# Reshaping a minibinder against ribosomal-protein-alanine N-acetyltransferase

The surface this binder covers runs from a tyrosine-lined patch between helices, across strands bearing glutamates, to a hydrophobic shelf built around tryptophans. It belongs to the ribosomal-protein-alanine N-acetyltransferase of Candidatus Glassbacteria. Nothing here comes from an assay: the structures and all effects on binding are computed.

Target: MPPKESRQRRKLKVKVVPLAMEHLDAVMEIEQEAFTTPWLRDSFVKLLENPATINFVALNAGRVVGYSCTWFVIDSAELGNIAVSSACQGQGVGRCLMDITMRACRRQNVESLFLEVRSSNSRAVELYEHYGFSSIGLRPGYYSDPREDALIMKLKL

Starting binder: DDDDFLVQPGFGHMYERLLAAARRLLRKMERAEEDGDDEAYERLAKKYEIVQDQLAFLREFLRENKPELADID

Here is the predicted structure of the unmutated complex.
Amino acid sequence: MPPKESRQRRKLKVKVVPLAMEHLDAVMEIEQEAFTTPWLRDSFVKLLENPATINFVALNAGRVVGYSCTWFVIDSAELGNIAVSSACQGQGVGRCLMDITMRACRRQNVESLFLEVRSSNSRAVELYEHYGFSSIGLRPGYYSDPREDALIMKLKL
Amino acid sequence: DDDDFLVQPGFGHMYERLLAAARRLLRKMERAEEDGDDEAYERLAKKYEIVQDQLAFLREFLRENKPELADID
Repeated sequence: MPPKESRQRRKLKVKVVPLAMEHLDAVMEIEQEAFTTPWLRDSFVKLLENPATINFVALNAGRVVGYSCTWFVIDSAELGNIAVSSACQGQGVGRCLMDITMRACRRQNVESLFLEVRSSNSRAVELYEHYGFSSIGLRPGYYSDPREDALIMKLKL
Repeated sequence: DDDDFLVQPGFGHMYERLLAAARRLLRKMERAEEDGDDEAYERLAKKYEIVQDQLAFLREFLRENKPELADID
């Protein structure tokens, strides 16, 4: 008896659209619950006003369940934020956000995508390695609460 | 399966890359000026201006969201 539920991951149906001002209340809810040092609301507003950023939300039945913020200048991009609502984690939302982010980078002819991640976050590191990121260095003391080194990861596009 | 739990990275590496790019562009602009190559100078100056605008944005952003980072001071 192979159980069907053990062979298939649950996948939430999402629509990914550009992050807009109307999404910011929901984005801030997720941000404040996801991180010990959340970005300010005004910082998201400034990202939306900066033409060098590409920002997405994932919607499930009209509700924001995740978001990403990516910055590109010249031939490089950095994934500056990606988060999924705790209620919706483990259902493919983060993969959807990453996939559309990578498509956006390729359309912009970006050569490299960078990110920083807590060096202790082995689950996130493993996920990024699955996408083809590799570690290129450390930034000592980059994170706070608790203080921790960042692993700098790079994906060649 | 927990592969959708992602954490906040930052823009710290992009900031350092932009600083290095600004320094390289400035050196290239100096060489173009010495060579009298006005077209190269104008092209490089436009890129330098874009990089400087984004550095100013990142400095403010990092100061507000990652004030503990020493390299934004």

The 73-residue binder threads its N-terminal loop past target Ile82, Gly80 and Glu116. Its first helix starts beside target Glu78 and Arg139, while its second lies across target Trp39, Leu47 and Trp71. Each mutant is built on the current lead, initially this starting design, and compared with it. All mutations are in the binder.

## E16R/F57G

If the binder is edited by E16R/F57G, it is predicted to bind about as strongly, so the current lead stays. Binder Glu16 forms a salt bridge with target Arg139, whereas arginine puts like charges together. Glycine gives up the packing of binder Phe57 against target Lys46, Leu47, Asn50 and Trp71. Both changes look costly, but a new backbone hydrogen bond between binder Gly10 and target Gly80 may compensate.

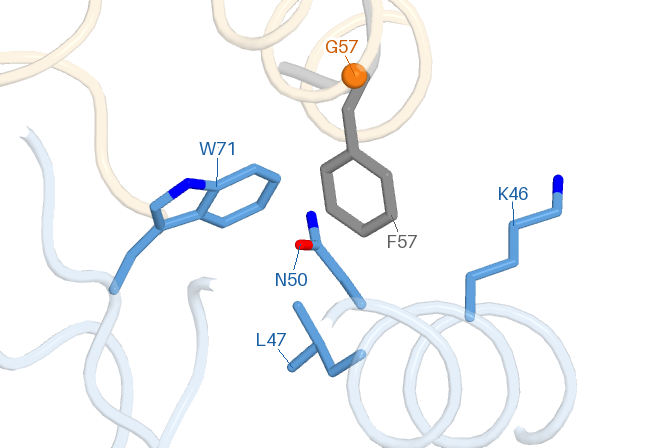
F57G, with the old side chain in gray, the new residue in orange and target Lys46, Leu47, Asn50 and Trp71 in blue. Throughout, dashed lines are the polar contacts of just the one model drawn; the discussion ignores those that don't recur across predictions.

## D3F/H13G

With D3F/H13G, the binder is expected to bind about as tightly, and neither mutation is kept. Binder Asp3 rests against target Arg95, while phenylalanine only grazes target Gln89. Replacing binder His13 removes packing against target Phe114 and Ile152 and a backbone hydrogen bond to target Glu116. Nearby, binder Arg17 trades its hydrogen bond to target Ser76 for a salt bridge with Glu78, perhaps offsetting those losses.

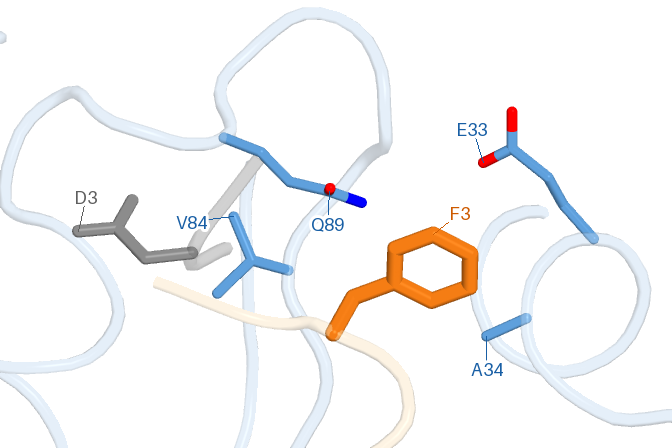
D3F near target Glu33, Ala34, Val84 and Gln89, with the old binder superimposed on the new pose.

## F61N/N65V

The F61N/N65V form is predicted to grip the target less tightly and is dropped. Binder Phe61 covers target Trp39, Ser43 and Leu47, but the smaller, polar asparagine lies against target Lys46 instead. Binder Asn65 hydrogen-bonds to target Ser43 and the Leu40 backbone, which a valine side chain cannot do. Lost hydrophobic cover, lost hydrogen bonds or both could explain the result.

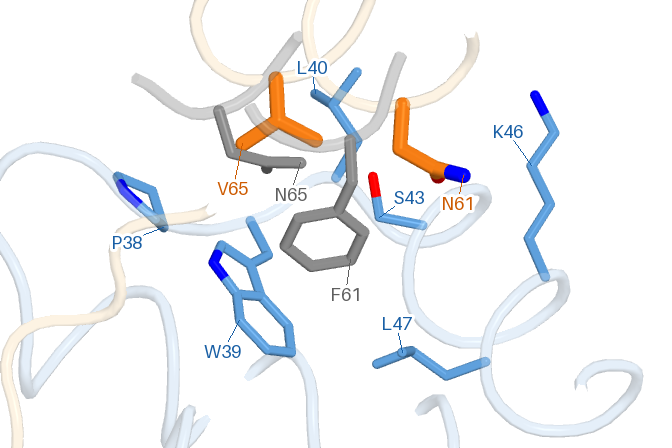
F61N/N65V beside target Trp39, Leu40, Ser43, Lys46 and Leu47.

## F11Y/F57L

If the binder carries F11Y/F57L, its modelled binding is about as strong, and the current lead stands. Binder Phe11 touches target Trp39, Trp71, Glu78 and Gly80, of which tyrosine retains only Trp39. Binder Leu57 merely brushes target Asn50. Another mutant has thus lost the ring at position 57 without evident cost, suggesting that it matters less than its contacts imply.

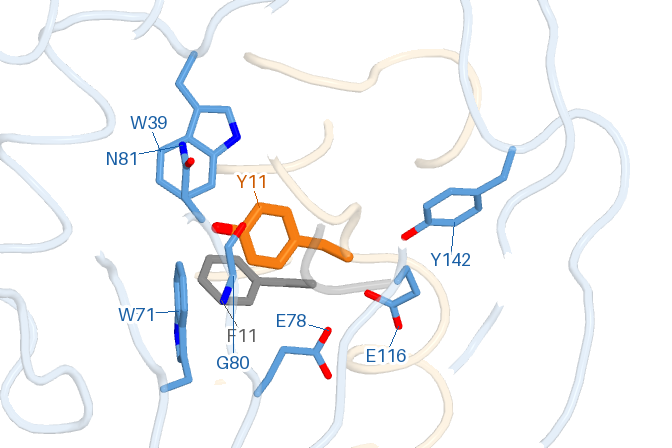
F11Y among target Trp39, Trp71, Glu78, Gly80 and Tyr142.

## D4E

With D4E, binding is expected to be about as tight, so aspartate stays. The longer side chain keeps the charge but loosens the contact with target Gln89, which probably contributes little.

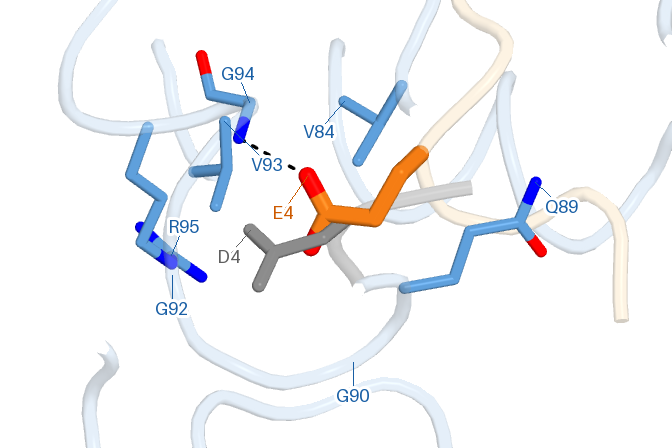
D4E near target Gln89, Gly90 and Arg95.

## Q8K/P9E

The Q8K/P9E form has much the same predicted grip and is set aside. Lysine loses the hydrogen bond from binder Gln8 to target Glu31, along with close packing against target Phe35 and Trp39. Binder Pro9 lies against target Leu79, Gly80 and Glu116, whereas glutamate meets target Trp39 and makes a backbone hydrogen bond to target Tyr142. The loop seems able to exchange one set of contacts for another.

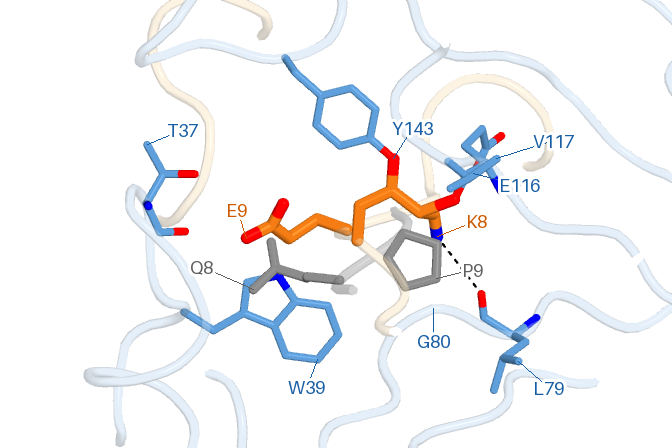
Q8K/P9E beside target Trp39, Leu79, Gly80, Glu116 and Tyr143.

## G10S

If the binder takes G10S, it is predicted to bind about as strongly, and glycine remains. Binder Gly10 already hydrogen-bonds to target Glu116 through its backbone. Serine bonds to the same partner and adds contact with target Tyr142, so it may largely be replacing an existing interaction.

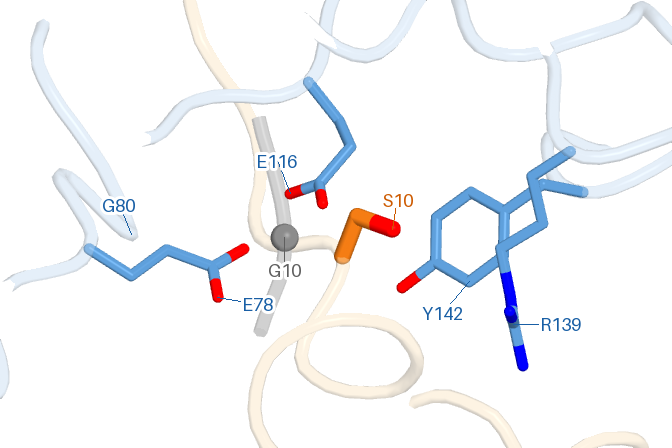
G10S near target Glu78, Glu116 and Tyr142.

## P9S/L18F

With P9S/L18F, the binder is expected to bind more tightly, and this mutant becomes the current lead. Binder Pro9 only packs against the target strand, while serine forms a backbone-to-backbone hydrogen bond with target Gly80. Proline lacks an amide hydrogen and restricts the chain, so replacing it plausibly lets the loop pair with that strand.

Binder Phe18 keeps leucine's contact with target Val73 and extends to target Trp71, a suitable neighbour for an aromatic ring. Elsewhere, the backbone of binder Phe5 gains a hydrogen bond to target Tyr128, and binder Arg17 a salt bridge with target Glu78. Neither mutation can be credited alone.

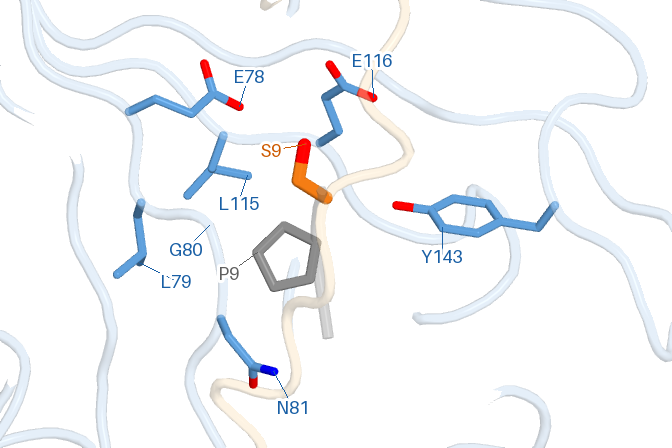
P9S alongside target Leu79, Gly80, Asn81 and Glu116.

## D2N

The D2N form is modelled as gripping about equally well and is not kept. In the current lead, binder Asp2 just grazes target Gly90, while neutral asparagine rests against target Arg123. Binder Asp3 also gains hydrogen bonds to the target backbone at Gly92 and Val93, but contacts so near the chain end may be too mobile to help.

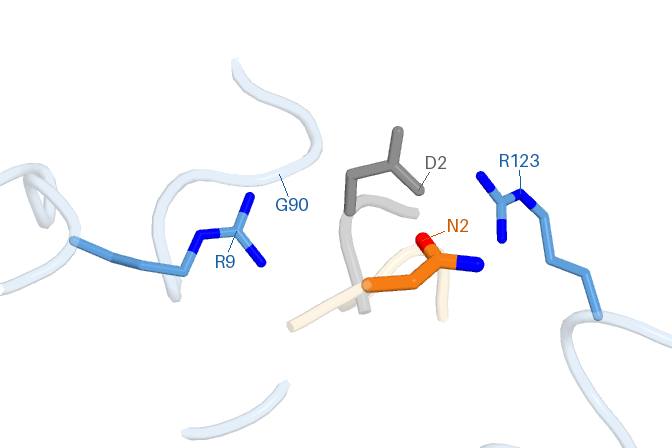
D2N with target Arg9, Gly90 and Arg123.

## L6G/Q8R

If the binder is edited by L6G/Q8R, computed binding stays about as strong, leaving the current lead in place. Glycine gives up the packing of binder Leu6 against target Phe35 and Ala83. Binder Arg8 preserves glutamine's hydrogen bonds to target Thr37 and Tyr143 and turns the link to target Glu31 into a salt bridge. The effects may cancel, or both may be small.

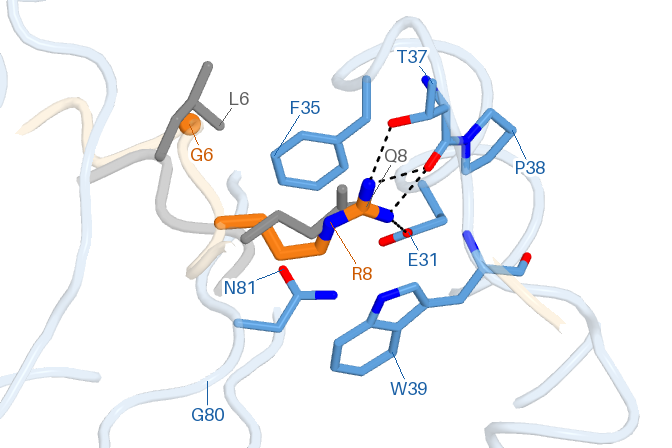
L6G/Q8R near target Glu31, Phe35, Thr37 and Trp39.

## F5Y/L6Y

With F5Y/L6Y, the binder is expected to hold about as tightly, and neither tyrosine is retained. Binder Phe5 sits among target Gly94, Met98, Leu127, Tyr128 and Tyr131; tyrosine occupies the same pocket and hydrogen-bonds to Tyr131. Binder Tyr6 leaves target Phe35 and Ala83 for Ala34 and a hydrogen bond to Gln89. The new bonds may only repay the cost of taking the hydroxyls out of water.

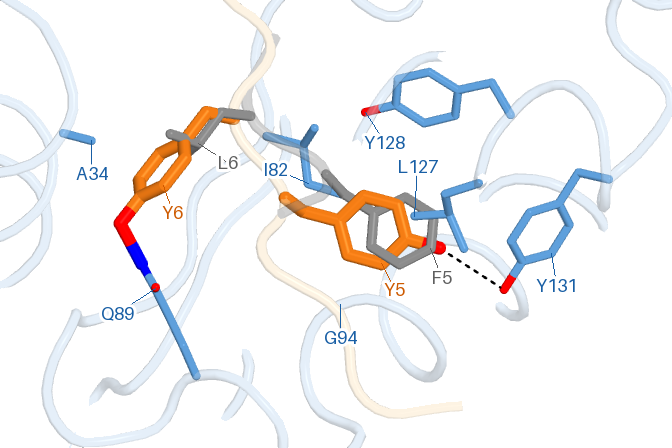
F5Y/L6Y among target Ala34, Gln89, Leu127, Tyr128 and Tyr131.

## L6S/F11L

The L6S/F11L form is predicted to grip more tightly and becomes the current lead. Binder Ser6 keeps leucine's contact with target Ala83 and adds a hydrogen bond to the target Val84 backbone. Binder Leu11 retains phenylalanine's contact with target Trp39 and its backbone bond to target Glu116, and also reaches target Trp71. A small hydroxyl may suit the strand's backbone, and leucine may fit better against the tryptophans, but their contributions cannot be separated.

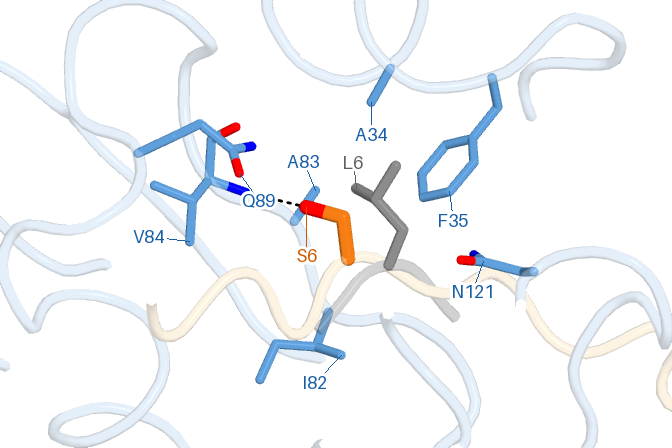
L6S beside target Phe35, Ile82, Ala83 and Val84.

## D2N/G12L

If the binder carries D2N/G12L, it is predicted to bind about as strongly, so the pair is dropped. Binder residue 2 leaves target Gly90 and finds no lasting partner. Binder Leu12 exchanges glycine's backbone hydrogen bond to target Glu116 for one to target Tyr142 and leans on that residue, apparently an even trade.

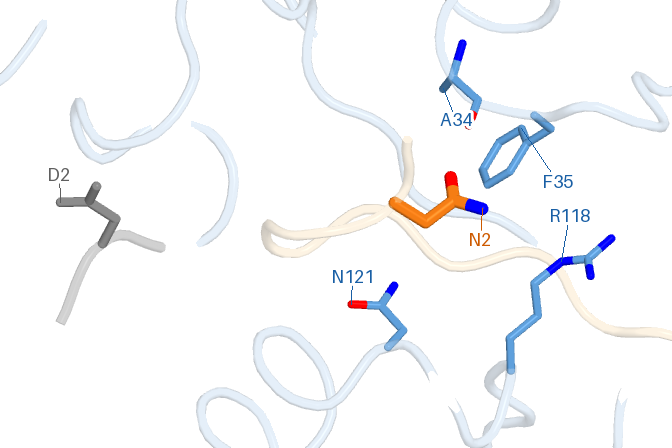
D2N with target Ala34, Phe35, Arg118 and Asn121, the old binder overlaid on the new pose.

## Q54R

With Q54R, the binder is expected to bind less tightly, and glutamine stays. Binder Gln54 hydrogen-bonds to target Asn50 and Trp71 while lying against Ala52 and Val73. Arginine bonds instead to the target backbone at Pro51 and Phe72, and binder Gly12 loses its bond to target Glu116. A compact, neutral amide that both donates and accepts hydrogen bonds probably suits this site better than a long, charged donor.

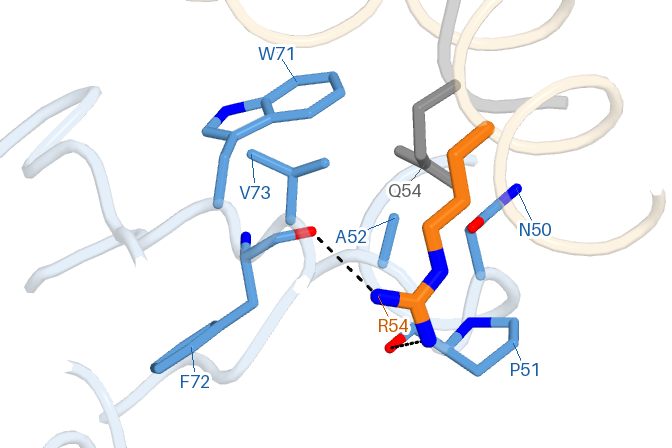
Q54R among target Asn50, Pro51, Trp71 and Phe72.

## H13G

The H13G form has a tighter predicted grip and becomes the current lead. Glycine sheds histidine's packing against target Phe114, Glu116 and Ile152 but keeps the backbone hydrogen bond to Glu116. That glutamate loses its bond to binder Gly12 while gaining one from the binder Met14 backbone and a salt bridge with binder Arg17. Binder Phe18 also regains target Trp71.

Removing the side chain may let the start of the helix, with its free amide groups, settle around the carboxylate. The same mutation brings no gain alongside D3F in the starting design, so either its benefit depends on the intervening mutations or D3F masks it.

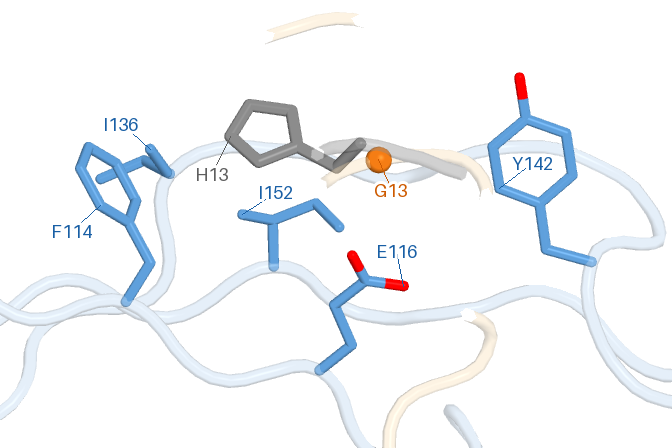
H13G near target Phe114, Glu116 and Ile152.

## F5L

If the binder takes F5L, its modelled binding is about as strong, and phenylalanine remains. Binder Leu5 loses target Arg95 and Met98 but still meets Gly94, Leu127, Tyr128 and Tyr131, keeping the backbone bond to Tyr128. This pocket apparently does not require an aromatic ring.

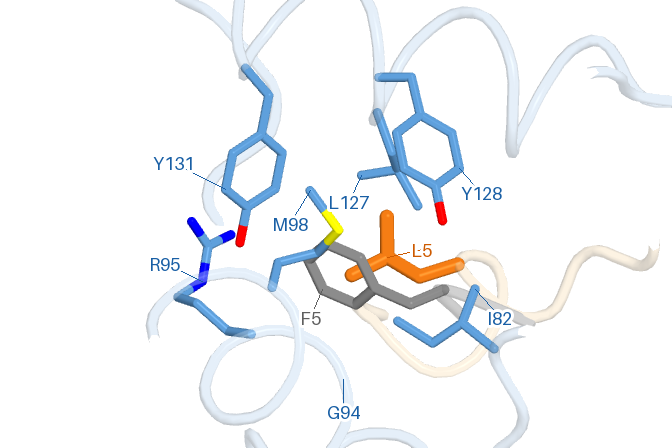
F5L among target Gly94, Met98, Leu127, Tyr128 and Tyr131.

## L6S/P9S/F11L/H13G/L18F together

The best design carries these mutations. It is predicted to bind far better than the starting binder, with a confidently modelled interface.

Final binder: DDDDFSVQSGLGGMYERFLAAARRLLRKMERAEEDGDDEAYERLAKKYEIVQDQLAFLREFLRENKPELADID

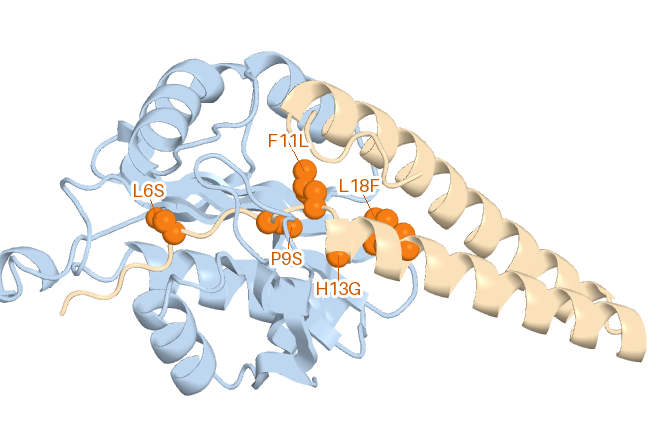
The whole final complex, with the target in pale blue, the binder in pale orange and side chains that differ from the start as orange spheres.

The predictions favor a binder loop that hydrogen-bonds along the target backbone, with binder Ser6, Val7 and Ser9 meeting target Val84, Ile82 and Gly80, respectively. Binder position 5 accepts phenylalanine, tyrosine or leucine in its pocket, and glutamine or arginine at position 8 can engage target Glu31. With this loop, they favor binder Gly13 beside target Glu116, where binder Arg17 pairs with the target's glutamates.

On the tryptophan shelf, the favored design combines hydrophobic binder Leu11, Phe18 and Phe61 with the neutral amides of Gln54 and Asn65, although the evidence for positions 6, 9, 11, 18, 61 and 65 comes only from paired mutations. The binder's extreme N-terminus and position 57 appear tolerant. The changes to avoid, on these predictions, are arginine at binder position 54 and the joint loss of the ring at 61 and the amide at 65.